User: How does this 71-residue minibinder sit on its target, a pyrrolo-quinoline quinone repeat domain-containing protein?

Target: MIGYTPETGATRRTALSTALEQAQGTVHEGIAHLMATGGTLTAVDLEAGEQLWSLETGLTRGSAPVSDGRHVYLTAPDGRLLAVDARSGRLAGHTPSRLGEAGTVAAALPAPVVADGRVYASAPDGTVFAVNGRDPGAW

Starting design: SRDVYIRKVDGDWQVILDDDETLTFRASSEAEAVAAVKAVLAVVFGATFTYDGDDRVDIDGERYVRLRLVR

Computed backbone of the complex, before any changes:
């Protein structure tokens, strides 16, 4: 076919920019985790150049992801801390909401911090709390 | 063809399409950041970029790594 391509440079740039807008990722030991603004969490194996998994988190304003190699951690706008298995993409656990969602949508929270097997997270109520990163099922 | 520019800002790696910031990555090195950006753009968004290692651009006193769109 001569002439018109269905995707021009401007069209492709607009679609890609919209999809990437404010997306946040992290790299840990050759695996990249990308949190898209629409709530899709994706894992990519950098050596293989392949997507490992994707998870629809339902978070339109989730935090940047953080990985300790075992789990990927995110905070939700309602103050939940979520742990996702870093290699399978299964939700391993989450904490209870620390702020109900009735009538109010919190701004995106800072990414959690992982130190010495503990995960530290900020909540919309202004508190910082910590959980055992090795046992998200018990949260 | 569209290019992607990458630079380090305050411990994060920013990815810019033209003059819009579209993606932030936390990575431990430039090489790791470039590898992550290329893989994510190719695998997740179907956009293939090349990196030749020497392709850098100075814009307003800031140095960027440039990746060039193939598809």
């Amino acid at each position: 076919m001569i002439g018109y391509t269905p995707e021009t440079g401007a069209t492709r740039r607009t679609a890609l920019s919209t999809a990437l807008e404010q997306a946040q990722g992290t790299v840990h030991e050759g695996i990249a985790h990308l949190m898209a603004t629409g709530g899709t969490l994706t894992a990519v194996d950098l050596e293989a150049g392949e997507q490992l998994w994707s998870l629809e988190t339902g978070l339109t304003r989730g935090s940047a992801p953080v990985s300790d190699g075992r789990h990927v951690y995110l905070t939700a706008p309602d103050g939940r801390l979520l742990a996702v298995d870093a290699r399978s993409g299964r939700l391993a656990g989450h904490t209870p909401s620390r702020l109900g969602e009735a009538g109010t949508v919190a701004a995106a929270l800072p990414a959690p911090v992982v130190a010495d097997g503990r995960v530290y997270a900020s909540a919309p109520d202004g508190t910082v709390f910590a959980v055992n990163g090795r046992d998200p099922g018990a949260w | 063809s569209r290019d992607v520019y990458i630079r380090k800002v305050d411990g994060d790696w920013q990815v810019i399409l033209d003059d819009d910031e579209t993606l932030t990555f936390r990575a431990s090195s430039e090489a790791e950041a470039v590898a992550a950006v290329k893989a994510v753009l190719a695998v997740v968004f179907g956009a293939t970029f090349t990196y030749d290692g020497d392709d850098r651009v100075d814009i307003d006193g800031e140095r960027y790594v440039r990746l060039r769109l193939v598809r």

Model: The binder's third strand pairs, backbone to backbone, with the target from Gln22 to Val27. Its helix covers hydrophobic target residues, including Leu16, Leu20, Val44 and Leu46. All structures and changes in binding here are computed, not measured.

User: Binder Arg26 makes backbone hydrogen bonds to target Gly25 and Val27. What does p.Arg26Phe do?

Model: It brings a large predicted loss, with no reliable placement on the target. Phenylalanine has the same backbone groups, so those bonds do not explain it.

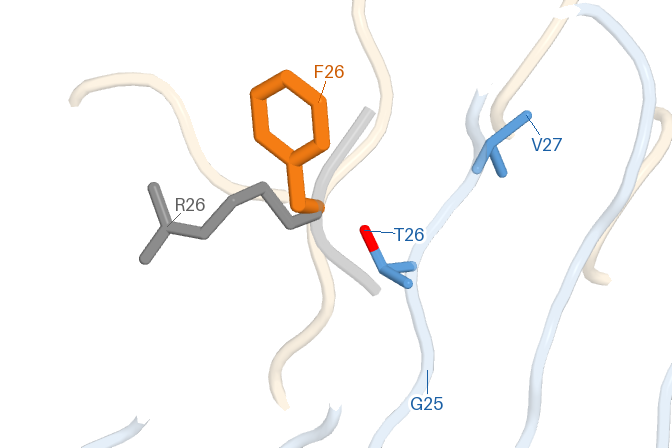
Here p.Arg26Phe is overlaid on the earlier pose, with the old side chain gray, the new one orange, and target Gly25, Thr26 and Val27 blue. Dashes in these pictures mark polar contacts in a single prediction; the text counts only contacts that most of the models share.

User: And p.Leu41Ile, where the helix grazes target Leu16 and Leu20?

Model: This is predicted to be very harmful, leaving the binding mode uncertain. Branching near the backbone may suit the helix poorly.

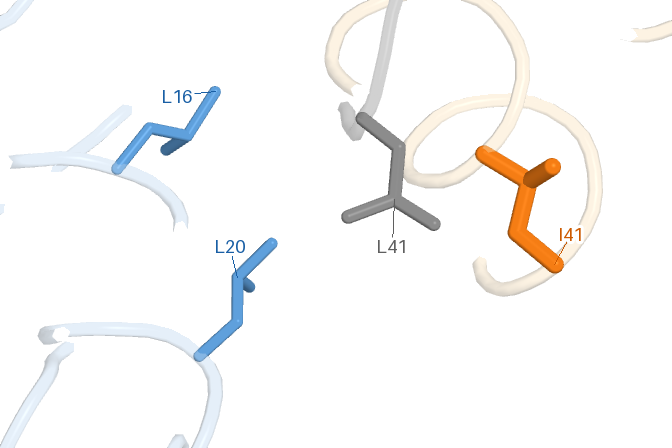
The p.Leu41Ile site appears with target Leu16 and Leu20.

User: The helix's Ala39 rests on target Leu46. What about p.Ala39Asp?

Model: The design is predicted to bind much more weakly, and no convincing complex emerges. Burying a charge against leucine is probably costly.

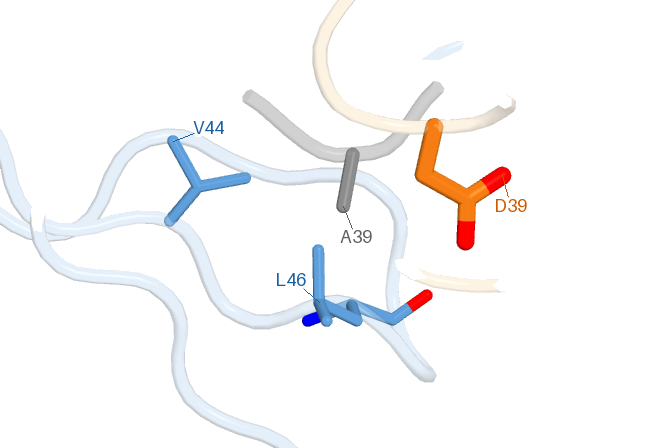
Target Val44 and Leu46 are drawn beside p.Ala39Asp.

User: How does p.Glu32Tyr fare, replacing a helix residue that touches target Val27?

Model: The predicted loss is large, with no dependable pose. The ring may be too bulky there.

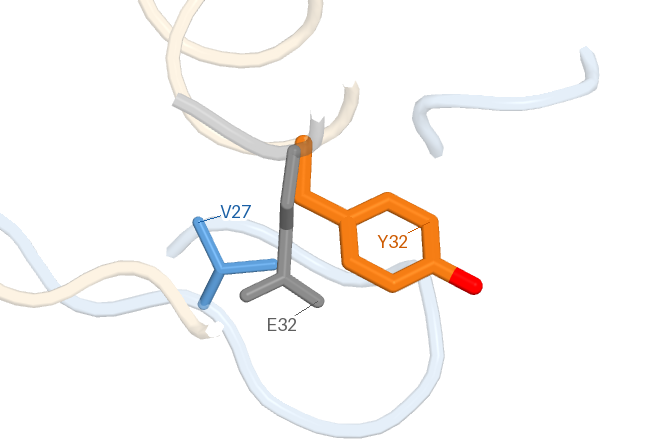
The earlier pose carries p.Glu32Tyr near target Val27.

User: Binder Asp20, on the third strand, has no steady target contact. What about p.Asp20Arg?

Model: It is predicted to be helpful, making this the best design so far. Arg20 forms a salt bridge with target Glu21, so complementary charge is the likely reason. Binder Ala27 also gains contact with target Val27, while binder Asp18 stops packing against target Arg13.

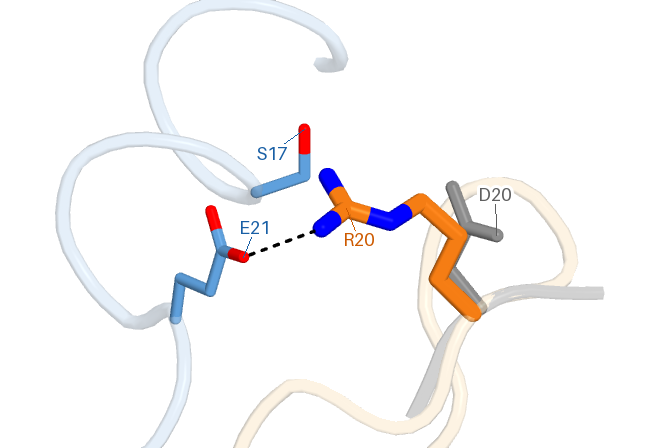
Target Ser17 and Glu21 accompany p.Asp20Arg.

User: Keeping Arg20, what of p.Phe25His? That strand phenylalanine lies across target Gly25, Thr26 and Val27.

Model: Much weaker binding is predicted, and the binder cannot be placed reliably. A smaller, more polar ring probably covers this stretch poorly.

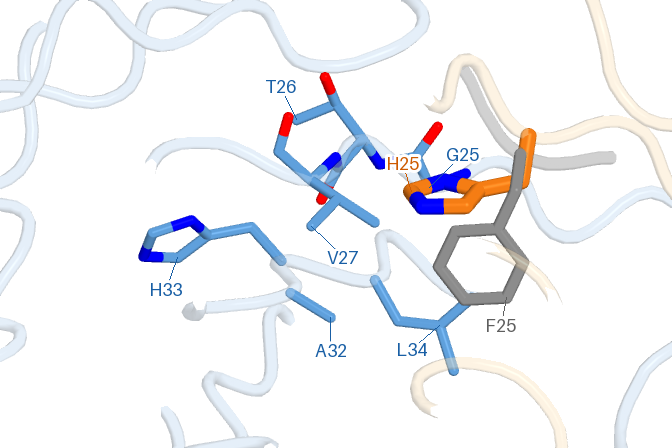
Overlaid on the earlier pose, p.Phe25His appears with target Gly25, Thr26, Val27 and Leu34.

User: Consider p.Val43Arg + p.Phe45Asp. In the helix, Val43 touches target Val44, Glu50 and Gln51, and Phe45 touches target Leu16, Ala19 and Leu20.

Model: Together they are predicted to be very harmful, yielding no credible pose. Charges probably disrupt the hydrophobic packing, though neither substitution can be blamed alone.

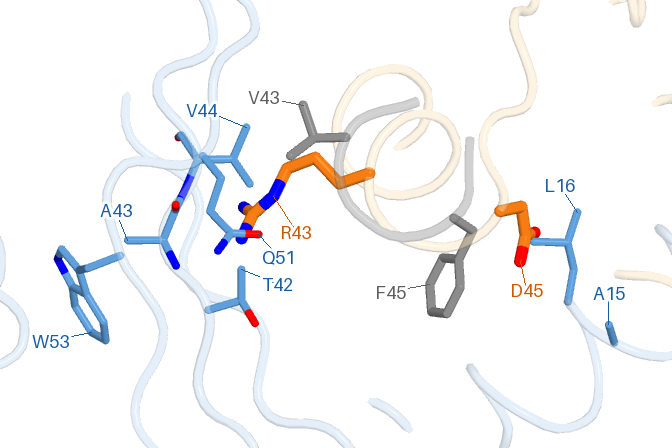
The earlier pose carries p.Val43Arg + p.Phe45Asp near target Leu16, Val44 and Gln51.

User: What if that valine alone changes, through p.Val43Thr?

Model: There is a large predicted loss. Thr43 retains target Glu50 but loses Val44 and Gln51, while binder Leu17 and Asp18 pick up target Arg13. Threonine resembles valine in shape, suggesting that nonpolar character matters here.

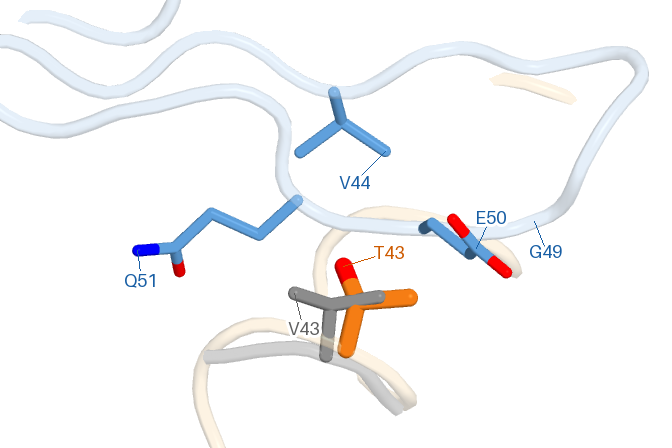
Target Val44, Glu50 and Gln51 are shown around p.Val43Thr.

User: On the pairing strand, binder Leu23 meets target Ala23 and Leu34. What does p.Leu23Asn do?

Model: It is predicted to weaken binding greatly, leaving no trustworthy arrangement. An amide probably suits these nonpolar neighbors badly.

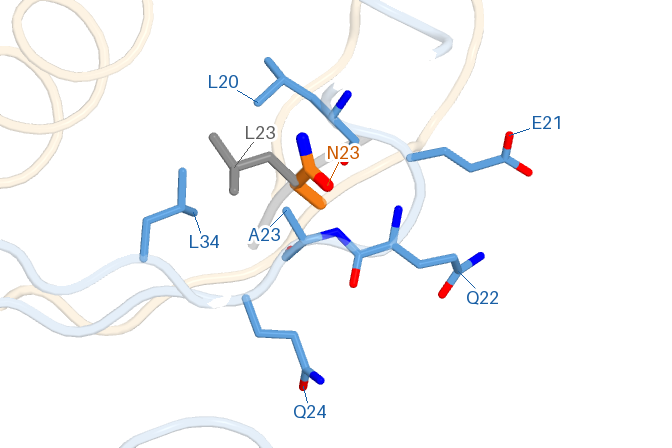
On the earlier pose, p.Leu23Asn appears with target Leu20, Ala23 and Leu34.

User: And p.Leu23Ile + p.Glu32Arg, changing that leucine and the glutamate beside target Val27?

Model: The pair is predicted to be harmful. The binder shifts, with Ile23 grazing target Val27 and Leu46, and Arg32 skimming target Leu46 through Gly49. New packing forms on target Leu34, Leu46 and Gly49, but backbone bonds to target Gln22, Ala23 and Gly25 disappear. That unpairing may explain the loss, whichever substitution causes it.

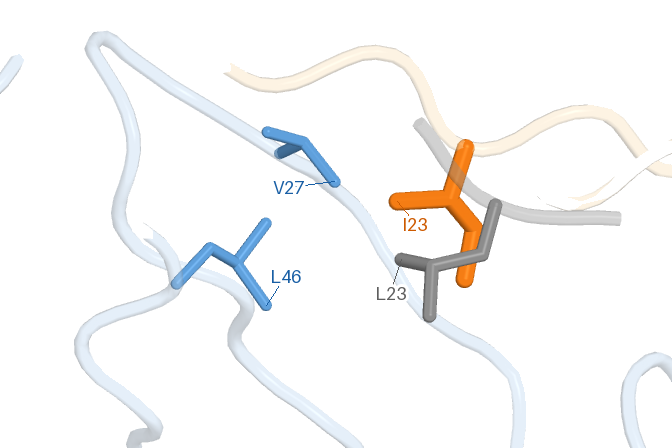
With the old binder overlaid on the new pose, p.Leu23Ile appears beside target Val27 and Leu46.

User: The helix's Ala36 sits against target Leu46. What about p.Ala36Gly?

Model: A large loss is predicted, without a well-defined complex. Glycine removes the contacting methyl group and may also loosen the helix.

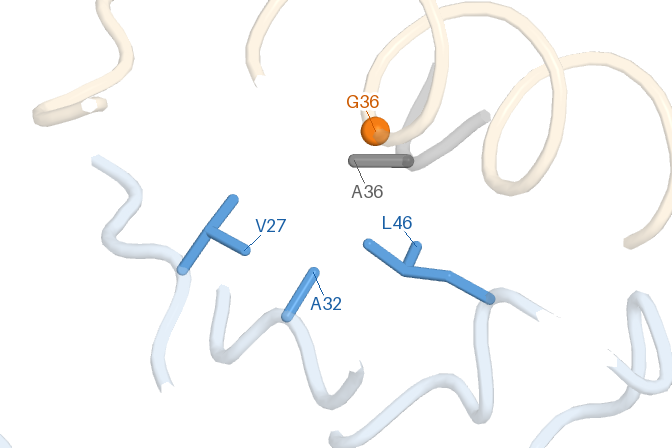
Target Val27, Ala32 and Leu46 frame p.Ala36Gly.

User: Asp18, in a binder loop, only brushes target Ser17. How does p.Asp18Leu do?

Model: It is predicted to be harmless but no better, and is not kept. Leu18 reaches target Arg13 and Thr14, and contacts form elsewhere with target Leu16, Ala32 and Leu34, while binder Ala27 leaves target Val27. Added contacts need not mean a predicted gain.

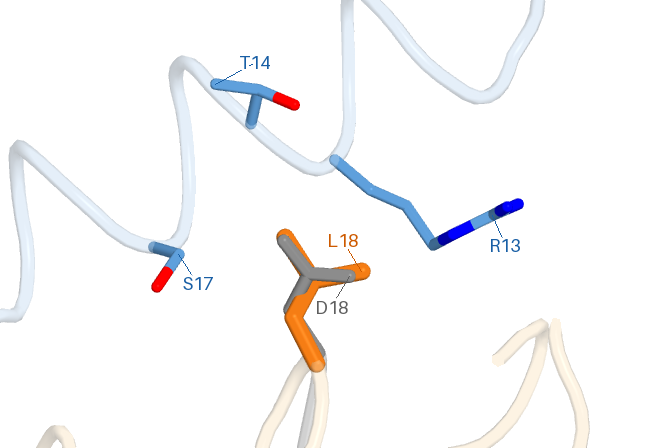
The p.Asp18Leu site appears with target Arg13, Thr14 and Ser17.

User: What about p.Phe25Asn + p.Phe45Leu, replacing the rings over target Gly25 to Val27 and target Leu16, Ala19 and Leu20?

Model: This design is predicted to bind far more weakly and has no clear docking position. Reduced hydrophobic coverage is plausible, but the two effects cannot be separated.

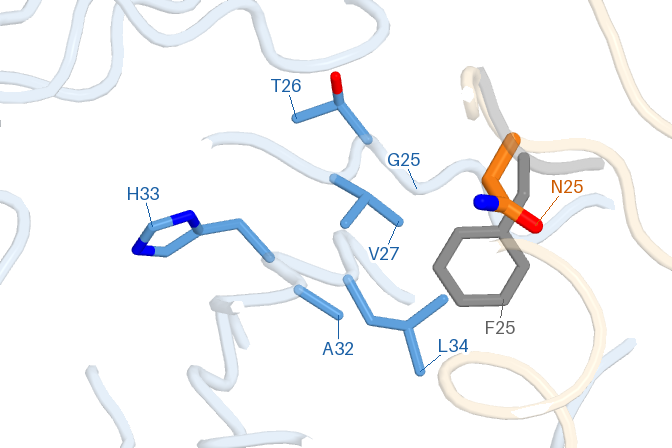
The earlier pose carries p.Phe25Asn near target Gly25, Thr26 and Val27.

User: Binder Arg20 pairs with target Glu21. What happens with p.Arg20Ser?

Model: The predicted loss is large. Ser20 merely grazes target Ser17, and the salt bridge is gone, which supports a role for that charge pair.

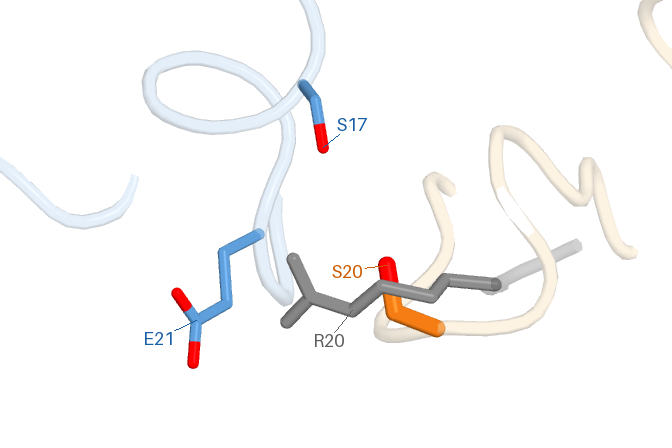
Target Ser17 and Glu21 are drawn with p.Arg20Ser.

User: And p.Ala27Asp, in the binder loop touching target Val27?

Model: It is predicted to be very harmful, and the pose becomes uncertain. A carboxylate probably fits poorly against valine.

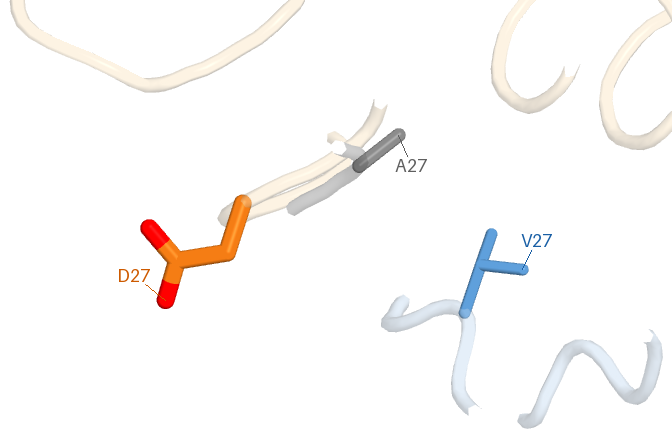
Overlaid on the earlier pose, p.Ala27Asp sits near target Val27.

User: Back at binder Asp18, lightly touching target Ser17, what does p.Asp18Tyr do?

Model: The design is predicted to bind more weakly. Tyr18 meets target Leu16, and binder Ala27 loses target Val27. That contact also vanishes with the harmless leucine, so it does not explain the difference.

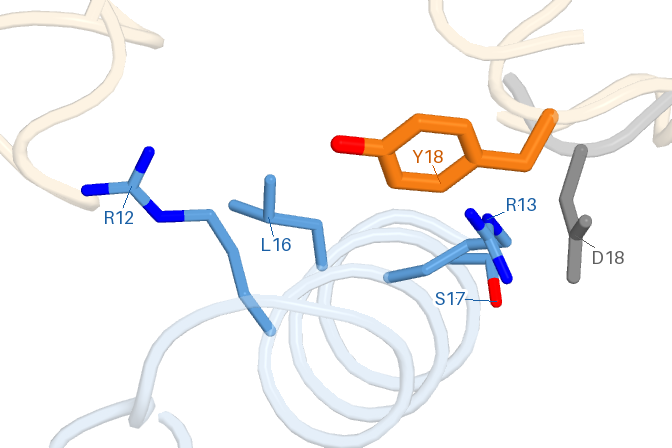
Target Arg13, Leu16 and Ser17 accompany p.Asp18Tyr.

User: What of p.Leu23Phe + p.Thr24Ser? Binder Leu23 touches target Ala23 and Leu34, and binder Thr24 shares backbone bonds with target Ala23 and Gly25.

Model: A large predicted gain makes this the best design so far. Phe23 lies against target Leu20 and Ala23, while Ser24 preserves the backbone bonds. The ring may fill the hydrophobic space better, although neither substitution is tested alone.

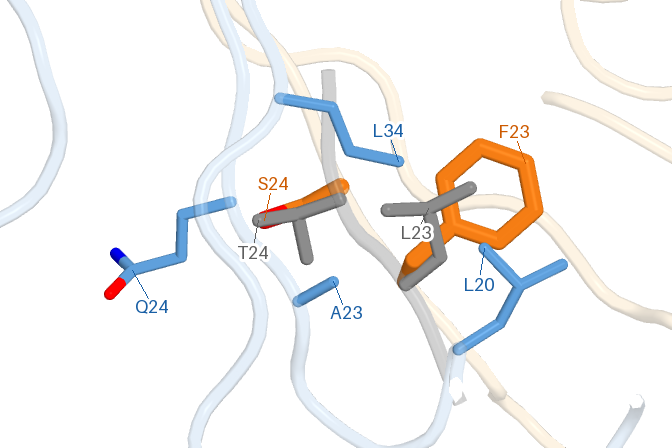
Target Leu20, Ala23, Gln24 and Leu34 surround p.Leu23Phe + p.Thr24Ser.

User: With those carried forward, what about p.Val44Phe, where the binder's helix touches target Leu16 and Leu20?

Model: It is predicted to bind more tightly and becomes the best design so far. Phe44 contacts target Leu20 and Thr42, while binder Ala35 gains target Leu46 and binder Val40 gains target Leu34. The larger side chain may seat the helix more fully.

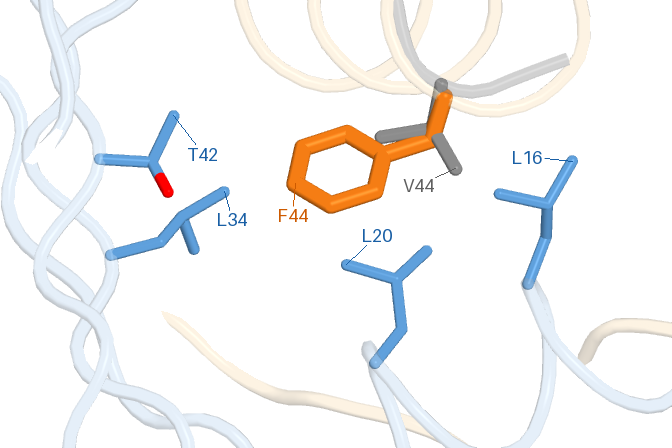
The p.Val44Phe site appears with target Leu16, Leu20, Leu34 and Thr42.

User: And adding p.Arg26Ala + p.Arg71Asn? Binder Arg26 bonds through its backbone to target Gly25 and Val27, while the terminal Arg71 has no lasting target contact.

Model: Predicted binding is essentially unchanged, so neither is kept. Ala26 preserves the bonds and touches target Thr26, Asn71 stays uninvolved, and binder Asp18 regains target Arg13. Position 26 apparently does not require arginine, though it tolerates phenylalanine poorly.

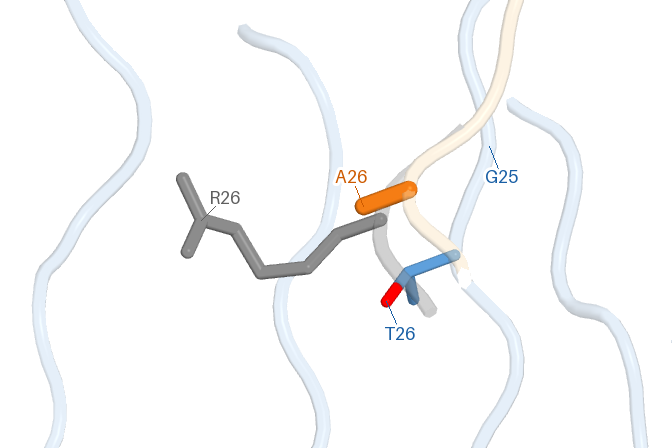
Target Gly25 and Thr26 are shown beside p.Arg26Ala.

User: Which design is best overall?

Model: The one carrying p.Asp20Arg + p.Leu23Phe + p.Thr24Ser + p.Val44Phe, which is predicted to bind much more tightly than the start, with a confidently modelled interface.

Final design: SRDVYIRKVDGDWQVILDDRETFSFRASSEAEAVAAVKAVLAVFFGATFTYDGDDRVDIDGERYVRLRLVR

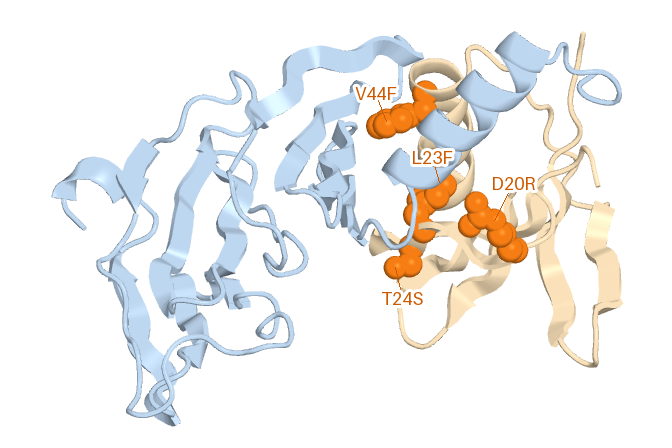
The whole final complex shows the target in pale blue and the binder in pale orange, with side chains that differ from the start as orange spheres.

User: What does this target want from a binder?

Model: The predictions favor a paired strand beside a hydrophobic helix face. On the binder's strand, positions 22, 24 and 26 supply backbone bonds, Arg20 complements target Glu21, Phe23 (alongside Ser24) covers target Leu20 and Ala23, and Phe25 covers target Gly25 and Val27.

On the binder's helix, they favor alanines at 36 and 39 against target Leu46, leucine at 41, nonpolar valine at 43, and phenylalanines at 44 and 45 around target Leu20.

They argue against polar replacements at binder positions 23, 25 and 43, aspartate at 27 or 39, glycine at 36, tyrosine at 18 or 32, phenylalanine at 26, and shifts that undo the strand pairing.